User: What chemical problem does this site on the DUF3331 domain-containing protein from Caballeronia pose for a nanobody?

Target sequence: MGPAANGHVSITIRERLTSRTASVSWSDSQLGCFAEQVWSLGRARVEDVCSISGEHIARGDPVFRPRKMRPPAINERSVIAAHHVLDAPLAE

Starting nanobody: EVQLVESGGGLVQAGGSLRLFCAASGFTFSSYSMAWLRQAPGKRREWVALIGKRGLTIYADSVKDRFTISRDNAKNTVSLQMNSLKPEDTAIYFCARLSSTEGPLWGQGTQVTVSS

In silico complex, binder last:
């Protein structure tokens, strides 16, 4: 019937590429997906919510977000708290 | 009861070094990512360094290559080695426990003052 995962976002940290970047898989059941997208370390620009855990993110907190691209990605404003990248399960 | 107690702060001249320590108690230390934050007078608290459960680290650009965060899970401690200190590093430094389900918890802080 109606989508069971309305607005559901699935994010997987594929691997850490450098000290400041990671390869991330992102999908949304309604908007689409990126099988592999580079996310980069930065500071939160505003108060926000972590896309993986739902935890509160304060302005200035360390986050990873999609690297800027042209045209902008559909998920360009998505952020995750940086500790998720550090604690992600190791790839095989 | 969860406690984080920072120590090692003090007065140091620019170019000098200090090592901060954070003693953790009341929780399973190895299960949490930890961080150092700082707050200068009149400014927002800002993160300085983050260390994951497995010891992977990231640093704020302003301190990269000068500061080193480390953890000792056997002693339940996090430390911050601060080298090449600058007057703009003057702040109260806080150790924090990070959690996906709870807000960060931090101690009362330790003052670092860097004179020019």
């Amino acid at each position: 019937m109606g989508p069971a995962a309305n607005g559901h976002v699935s994010i997987t940290i594929r691997e850490r590429l450098t000290s400041r970047t990671a390869s991330v898989s992102w999908s949304d059941s309604q908007l689409g997906c990126f099988a592999e997208q580079v996310w980069s370390l930065g500071r939160a620009r505003v108060e926000d919510v972590c896309s993986i855990s739902g935890e509160h993110i304060a302005r200035g907190d360390p986050v990873f977000r999609p690297r800027k691209m042209r045209p902008p990605a559909i998920n360009e404003r998505s952020v995750i708290a940086a500790h998720h990248v550090l604690d992600a399960p190791l790839a095989e | 009861e969860v406690q984080l107690v920072e120590s090692g702060g003090g007065l140091v001249q620019a170019g000098g070094s200090l090592r901060l320590f954070c003693a953790a108690s009341g929780f399973t230390f190895s299960s949490y990512s930890m961080a150092w934050l700082r707050q200068a007078p009149g400014k927002r608290r800002e993160w300085v360094a983050l260390i994951g459960k497995r010891g992977l680290t990231i640093y704020a650009d302003s301190v990269k290559d000068r500061f080193t965060i480390s953890r000792d899970n056997a002693k339940n401690t996090v430390s911050l080695q601060m080298n090449s200190l600058k007057p703009e590093d003057t702040a109260i430094y806080f150790c924090a426990r990070l959690s996906s389900t709870e807000g960060p918890l931090w101690g009362q802080g330790t003052q670092v003052t860097v004179s020019s």

Model: It mixes greasy and charged surfaces, so a binder has to cover hydrophobic side chains without stranding nearby charges. The target presents helical A82, H83, L86 and D87 alongside strands bearing R16, L41, R43, D61 and P62. The starting nanobody meets the helix mainly with CDR2, while its framework reaches the strands. All structures and binding changes here are a model's predictions, not observations. Numbering is sequential along each chain, with no antibody scheme.

User: With the starting design as the current lead, what does L50->F + L56->I + S100->Y do?

Model: It brings a large predicted loss. The binder's L50, in CDR2, rests against target A82, H83 and L86, its L56 also touches L86, and S100 in CDR3 only grazes the target. The variant has no reliable pose. Added bulk may crowd the helix, but no single mutation can be blamed.

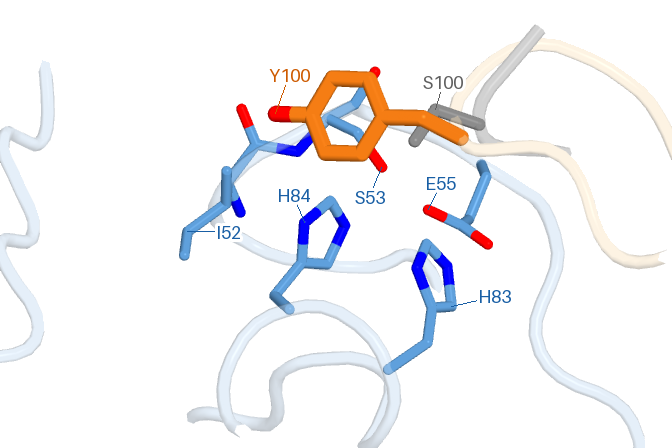
S100->Y near target S53, E55, H83 and H84, overlaid on the earlier pose, with the old side chain gray, the new one orange and target residues blue. Each close-up shows one of several predicted models, with close polar atoms joined by dashes; the discussion ignores those that don't recur across predictions.

User: What about S33->L in CDR1?

Model: That is predicted to destabilize the complex severely. The binder's S33 hydrogen-bonds to target D87. Leucine would put a larger, nonpolar group beside that carboxylate, which may be why no convincing pose emerges.

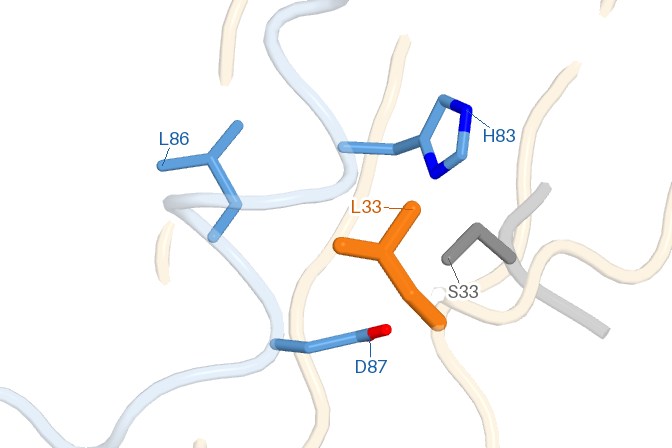
S33->L with target H83, L86 and D87.

User: And Y59->H?

Model: Predicted binding is essentially unchanged. Neither ring at this CDR2 position keeps a steady contact with the target, so the swap has little to act on. The starting design remains the current lead.

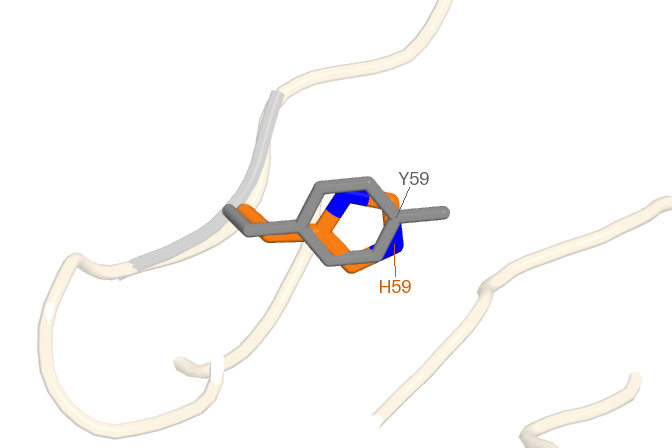
Y59->H, with no target residue close enough to draw.

User: How does S33->G fare?

Model: The predicted loss is large, and the pose is again unresolved. Glycine adds no bulk, so crowding cannot explain both substitutions here. Both remove the hydroxyl, which suggests that the hydrogen bond to target D87 matters.

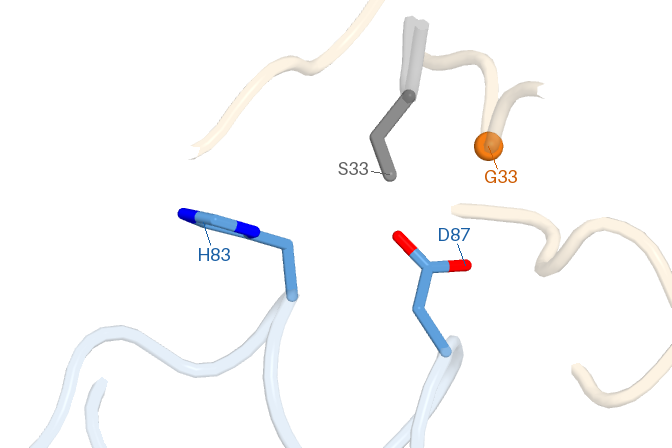
S33->G with target H83 and D87.

User: What happens with L98->A in CDR3?

Model: It comes out about even in predicted binding. Alanine touches target H83 as leucine does, so leucine's bulk seems dispensable. Elsewhere, binder R44 picks up target R59, W47 leaves target D61, and R54 loses its hydrogen bond to the target's L86 backbone. The mutation is not kept.

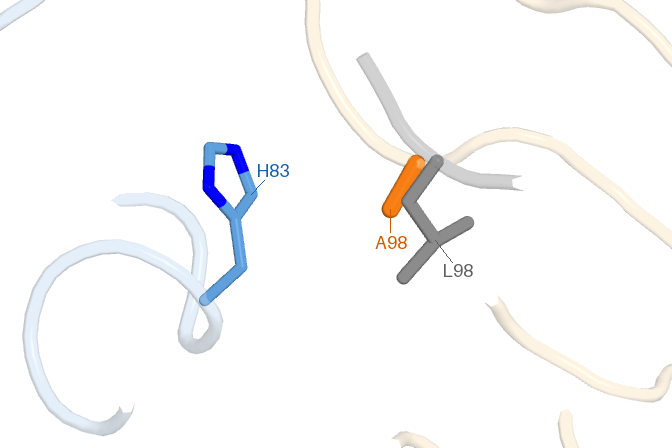
L98->A with target H83.

User: And L98->K?

Model: This gives a predicted gain and becomes the current lead. Lysine still lies against target H83, while binder W47 trades target D61 for R43. A long chain with a charged tip may suit these polar surroundings better than leucine or alanine, but no new salt bridge appears, and the contacts leave the gain largely unexplained.

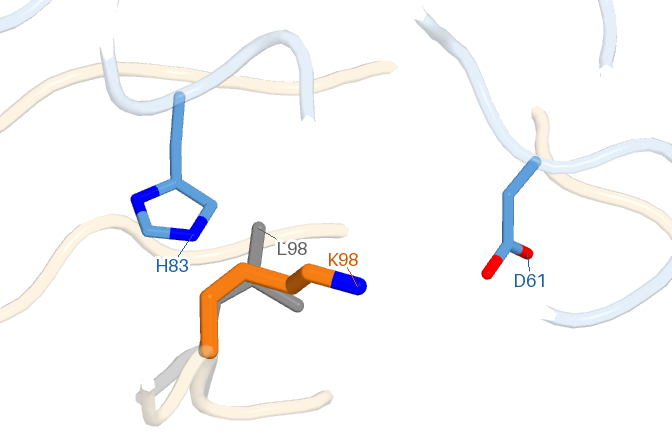
L98->K with target D61 and H83.

User: What does P104->K add to that?

Model: It makes no appreciable predicted difference. Neither residue steadily touches the target, though the rest of CDR3 shifts: binder S99 meets target P62 and T101 hydrogen-bonds to target D61. Meanwhile, binder K98 leaves target H83 and W47 leaves target R43. These changes may cancel, and the current lead stays.

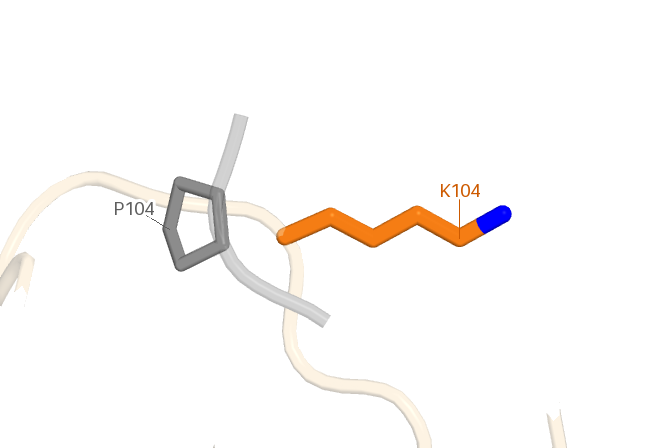
P104->K, with the old binder overlaid on the new pose and no target residue close enough to draw.

User: How about S99->K?

Model: The mutation is predicted to destabilize the complex. The binder's S99 only brushes target E55, and lysine does no more, forming no salt bridge despite the opposite charge. The contacts do not account for the loss.

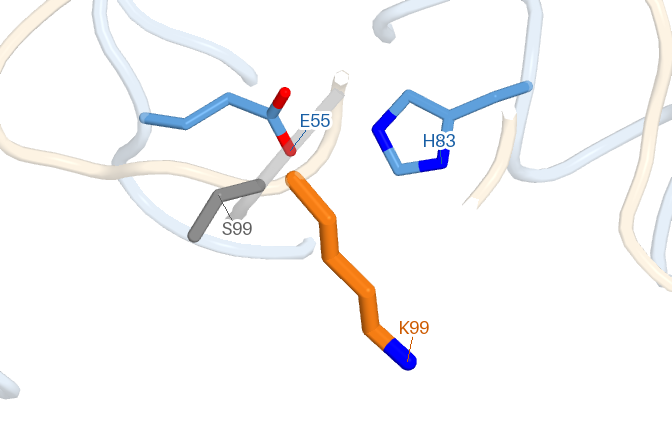
S99->K with target E55 and H83.

User: What comes of R54->K + T57->A + K98->L?

Model: Together they produce a predicted loss. In CDR2, R54 hydrogen-bonds to the target backbone at L86 and A88; lysine bonds to the D87 backbone instead, still leaning on that residue. Binder position 57 has no steady contact either way, the restored L98 misses target H83, and binder L56 loses target L86. Undoing the favorable K98 plausibly contributes, but the effects cannot be separated.

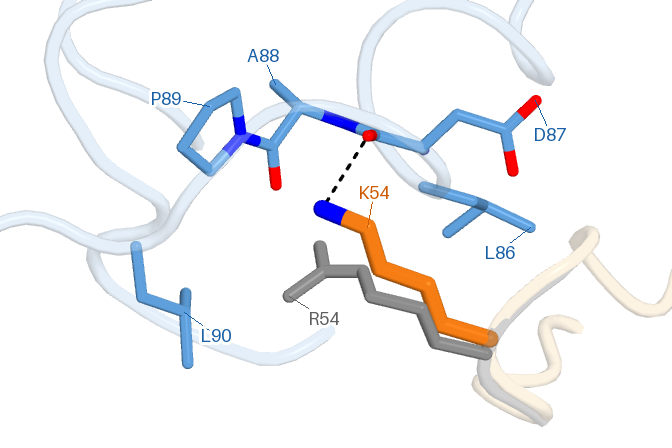
R54->K with target L86, D87 and A88.

User: And S100->Y by itself?

Model: A loss is predicted. In the current lead, S100 hydrogen-bonds to target E55. Tyrosine replaces that bond with packing against target S53 and E55, and binder K98 loses target H83. The ring seems a poor exchange for a small, well-placed hydroxyl.

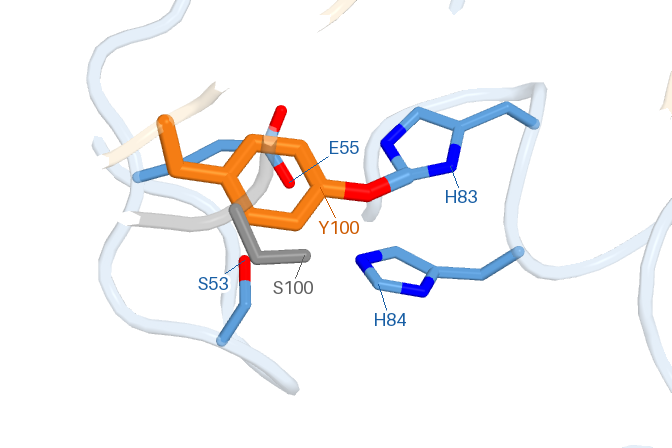
S100->Y with target S53, E55 and H83.

User: What does G52->D do in CDR2?

Model: It is predicted to destabilize the complex greatly. The binder's G52 just skims target L86 and D87, and with aspartate no dependable pose is found. A carboxylate here would probably crowd the leucine and repel the target's own aspartate.

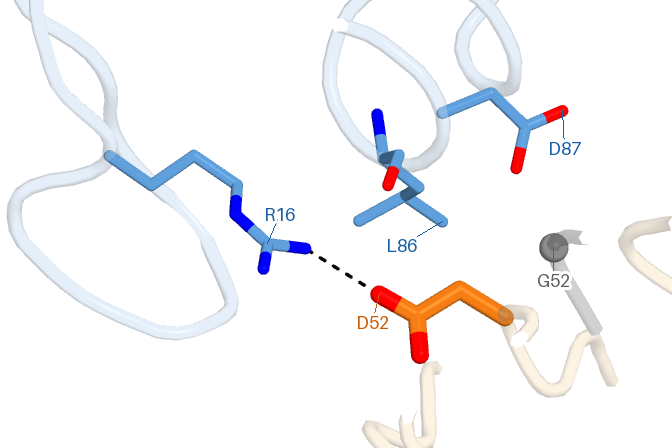
G52->D with target R16, L86 and D87.

User: And G52->A?

Model: Alanine gives a predicted loss too, though a smaller one. Its methyl reaches target L86, and binder I58 gains target P62. However, binder L50 loses target A82 and L86, and R54 loses its bond to the target's A88 backbone. Even a methyl appears to wedge CDR2 away from the helix.

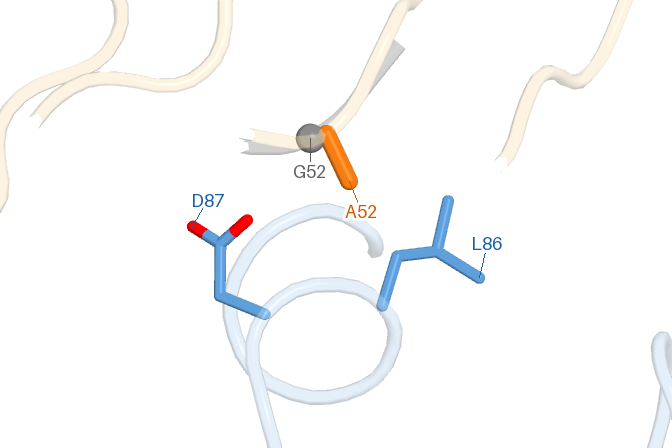
G52->A with target L86 and D87.

User: What about L50->G + I51->L + K53->I?

Model: The result is a large predicted loss, with no trustworthy pose. Glycine removes the binder side chain covering target A82, H83 and L86. The binder's I51 is only marginally in touch with L86, while K53 lies against target D87 and bonds to it through the backbone. Lost hydrophobic packing is a plausible cause, though this variant does not isolate it.

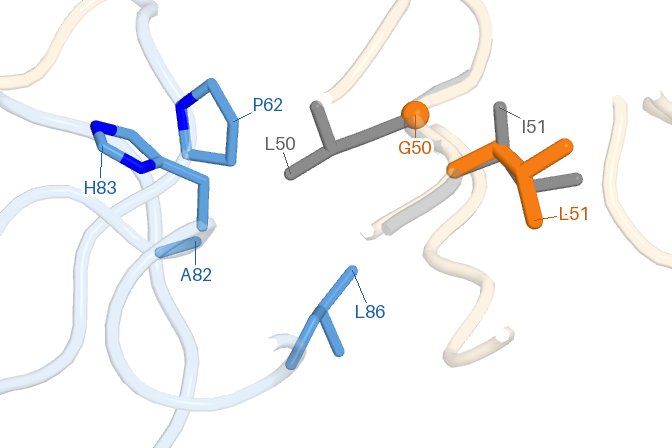
L50->G + I51->L overlaid on the earlier pose, with target P62, A82, H83 and L86.

User: How does L50->T do alone?

Model: It is predicted to destabilize the complex sharply, leaving the pose uncertain. Threonine is shorter and more polar than leucine, and probably cannot cover target A82, H83 and L86. The variants carrying phenylalanine or glycine here also fare badly, consistent with a need for leucine's particular size and shape.

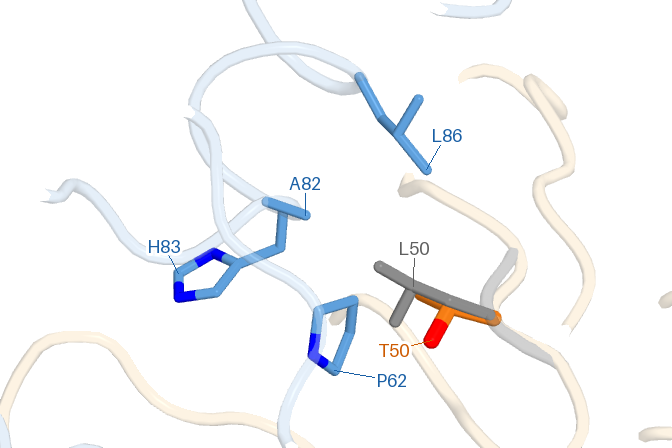
L50->T overlaid on the earlier pose, with target P62, A82, H83 and L86.

User: What is the outcome of R54->Y + T57->A + P104->K?

Model: The combination is predicted to stabilize the complex and becomes the current lead. Tyrosine stays against target D87 without arginine's backbone hydrogen bonds, while binder A57 and K104 make no steady contacts. As with P104->K alone, binder S99 meets target P62, T101 bonds to target D61, and K98 leaves target H83. Binder L56 also leaves target L86. Since P104->K alone is neutral, the other mutations probably matter, but neither is isolated.

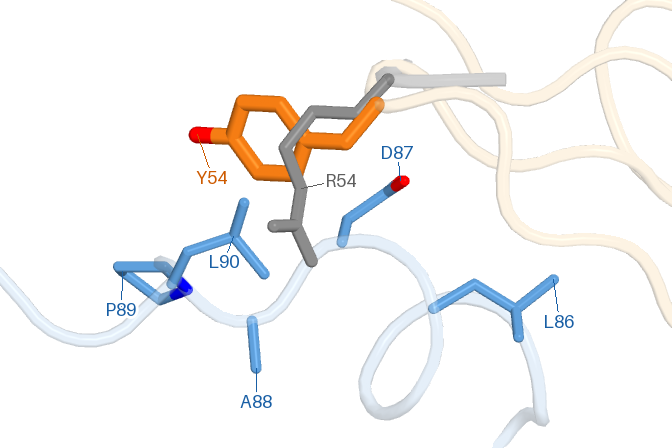
R54->Y with target L86, D87 and A88.

User: From there, what does Y54->L do?

Model: It yields a further predicted gain, making this variant the current lead. Leucine keeps the contact with target D87, and framework R44 gains a hydrogen bond to the target's R59 backbone. A compact nonpolar side chain may sit better at the helix end than a ring, although the local contacts do not show why.

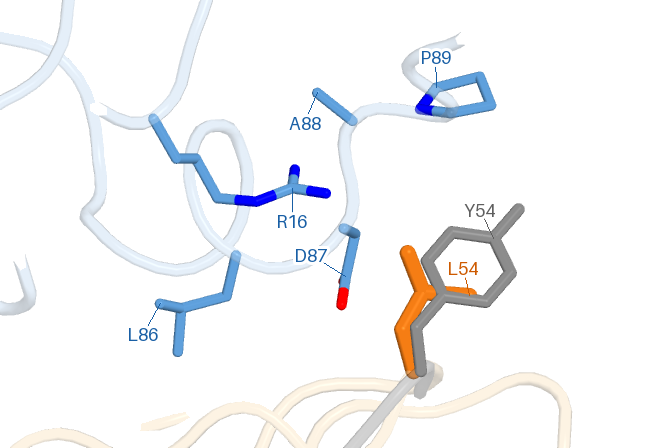
Y54->L with target L86, D87 and A88.

User: And L56->I?

Model: The prediction hardly moves. Binder L56 now lies along target R16, and isoleucine does the same, although binder R44 loses its bond to the target's R59 backbone. Either branched shape seems acceptable, and the current lead keeps leucine.

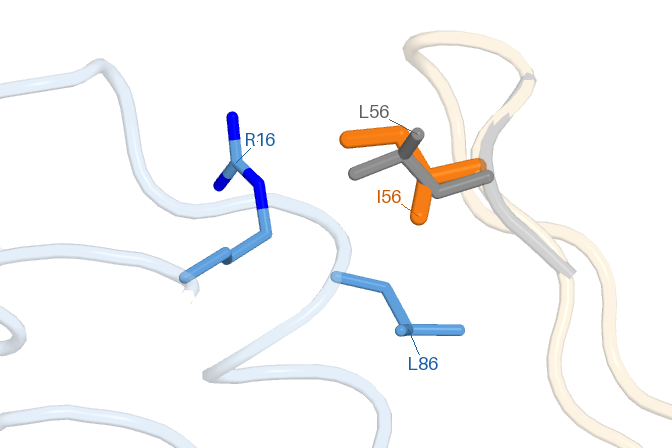
L56->I with target R16 and L86.

User: What does G52->S + L56->D + S99->L do?

Model: It causes a large predicted loss, and no credible pose remains. Serine adds a side chain near target L86 and D87, where alanine and aspartate are both unfavorable. Aspartate replaces the binder's nonpolar contact with target R16, and leucine enlarges the residue touching target P62. Position 52 is a reasonable suspect, but any of them could contribute.

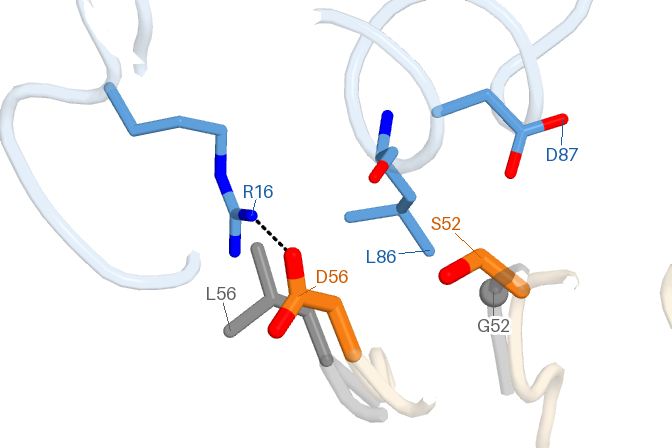
G52->S + L56->D with target R16, L86 and D87.

User: Which design comes out best overall?

Model: The Y54->L variant, which differs from the start by R54->L + T57->A + L98->K + P104->K. It shows a large predicted gain over the starting nanobody, and its interface is modelled with confidence.

Final sequence: EVQLVESGGGLVQAGGSLRLFCAASGFTFSSYSMAWLRQAPGKRREWVALIGKLGLAIYADSVKDRFTISRDNAKNTVSLQMNSLKPEDTAIYFCARKSSTEGKLWGQGTQVTVSS

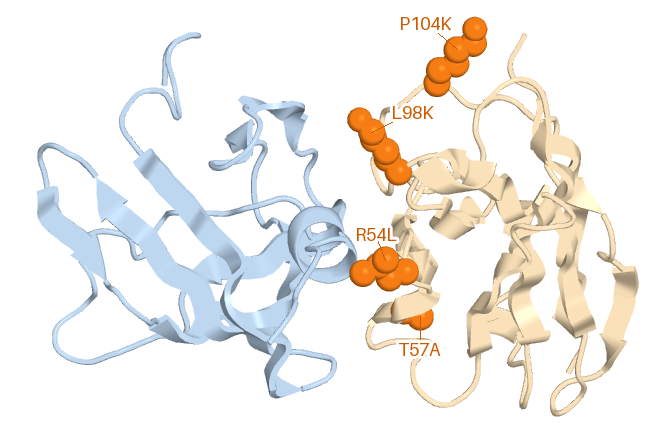
The whole final complex, with the target pale blue, the binder pale orange and the side chains that differ from the start as orange spheres.

User: So what does this target want from a binder?

Model: The predictions favor a close fit against the target's helix: leucine at binder position 50 over A82, H83 and L86, serine at 33 bonding to D87, and glycine at 52, apparently leaving room for both. Binder K53 and L54 also meet D87, with leucine preferred over tyrosine at 54. Leucine or isoleucine at 56 suits target R16.

Around that core, binder I58 covers target L41 and L86, W47 touches target P62, and binder E46 and D61 form salt bridges with target R43 and R20, though none of these is probed by mutation. In CDR3, the predictions favor lysine at 98, despite its lack of a steady final contact, and serine at 99 and 100. Binder T101 and E102 hydrogen-bond to target D61 and H56.

The changes to avoid, by these predictions, are removing the hydroxyl at binder position 33, shrinking L50, adding a side chain at 52, and placing lysine at 99 or tyrosine at 100.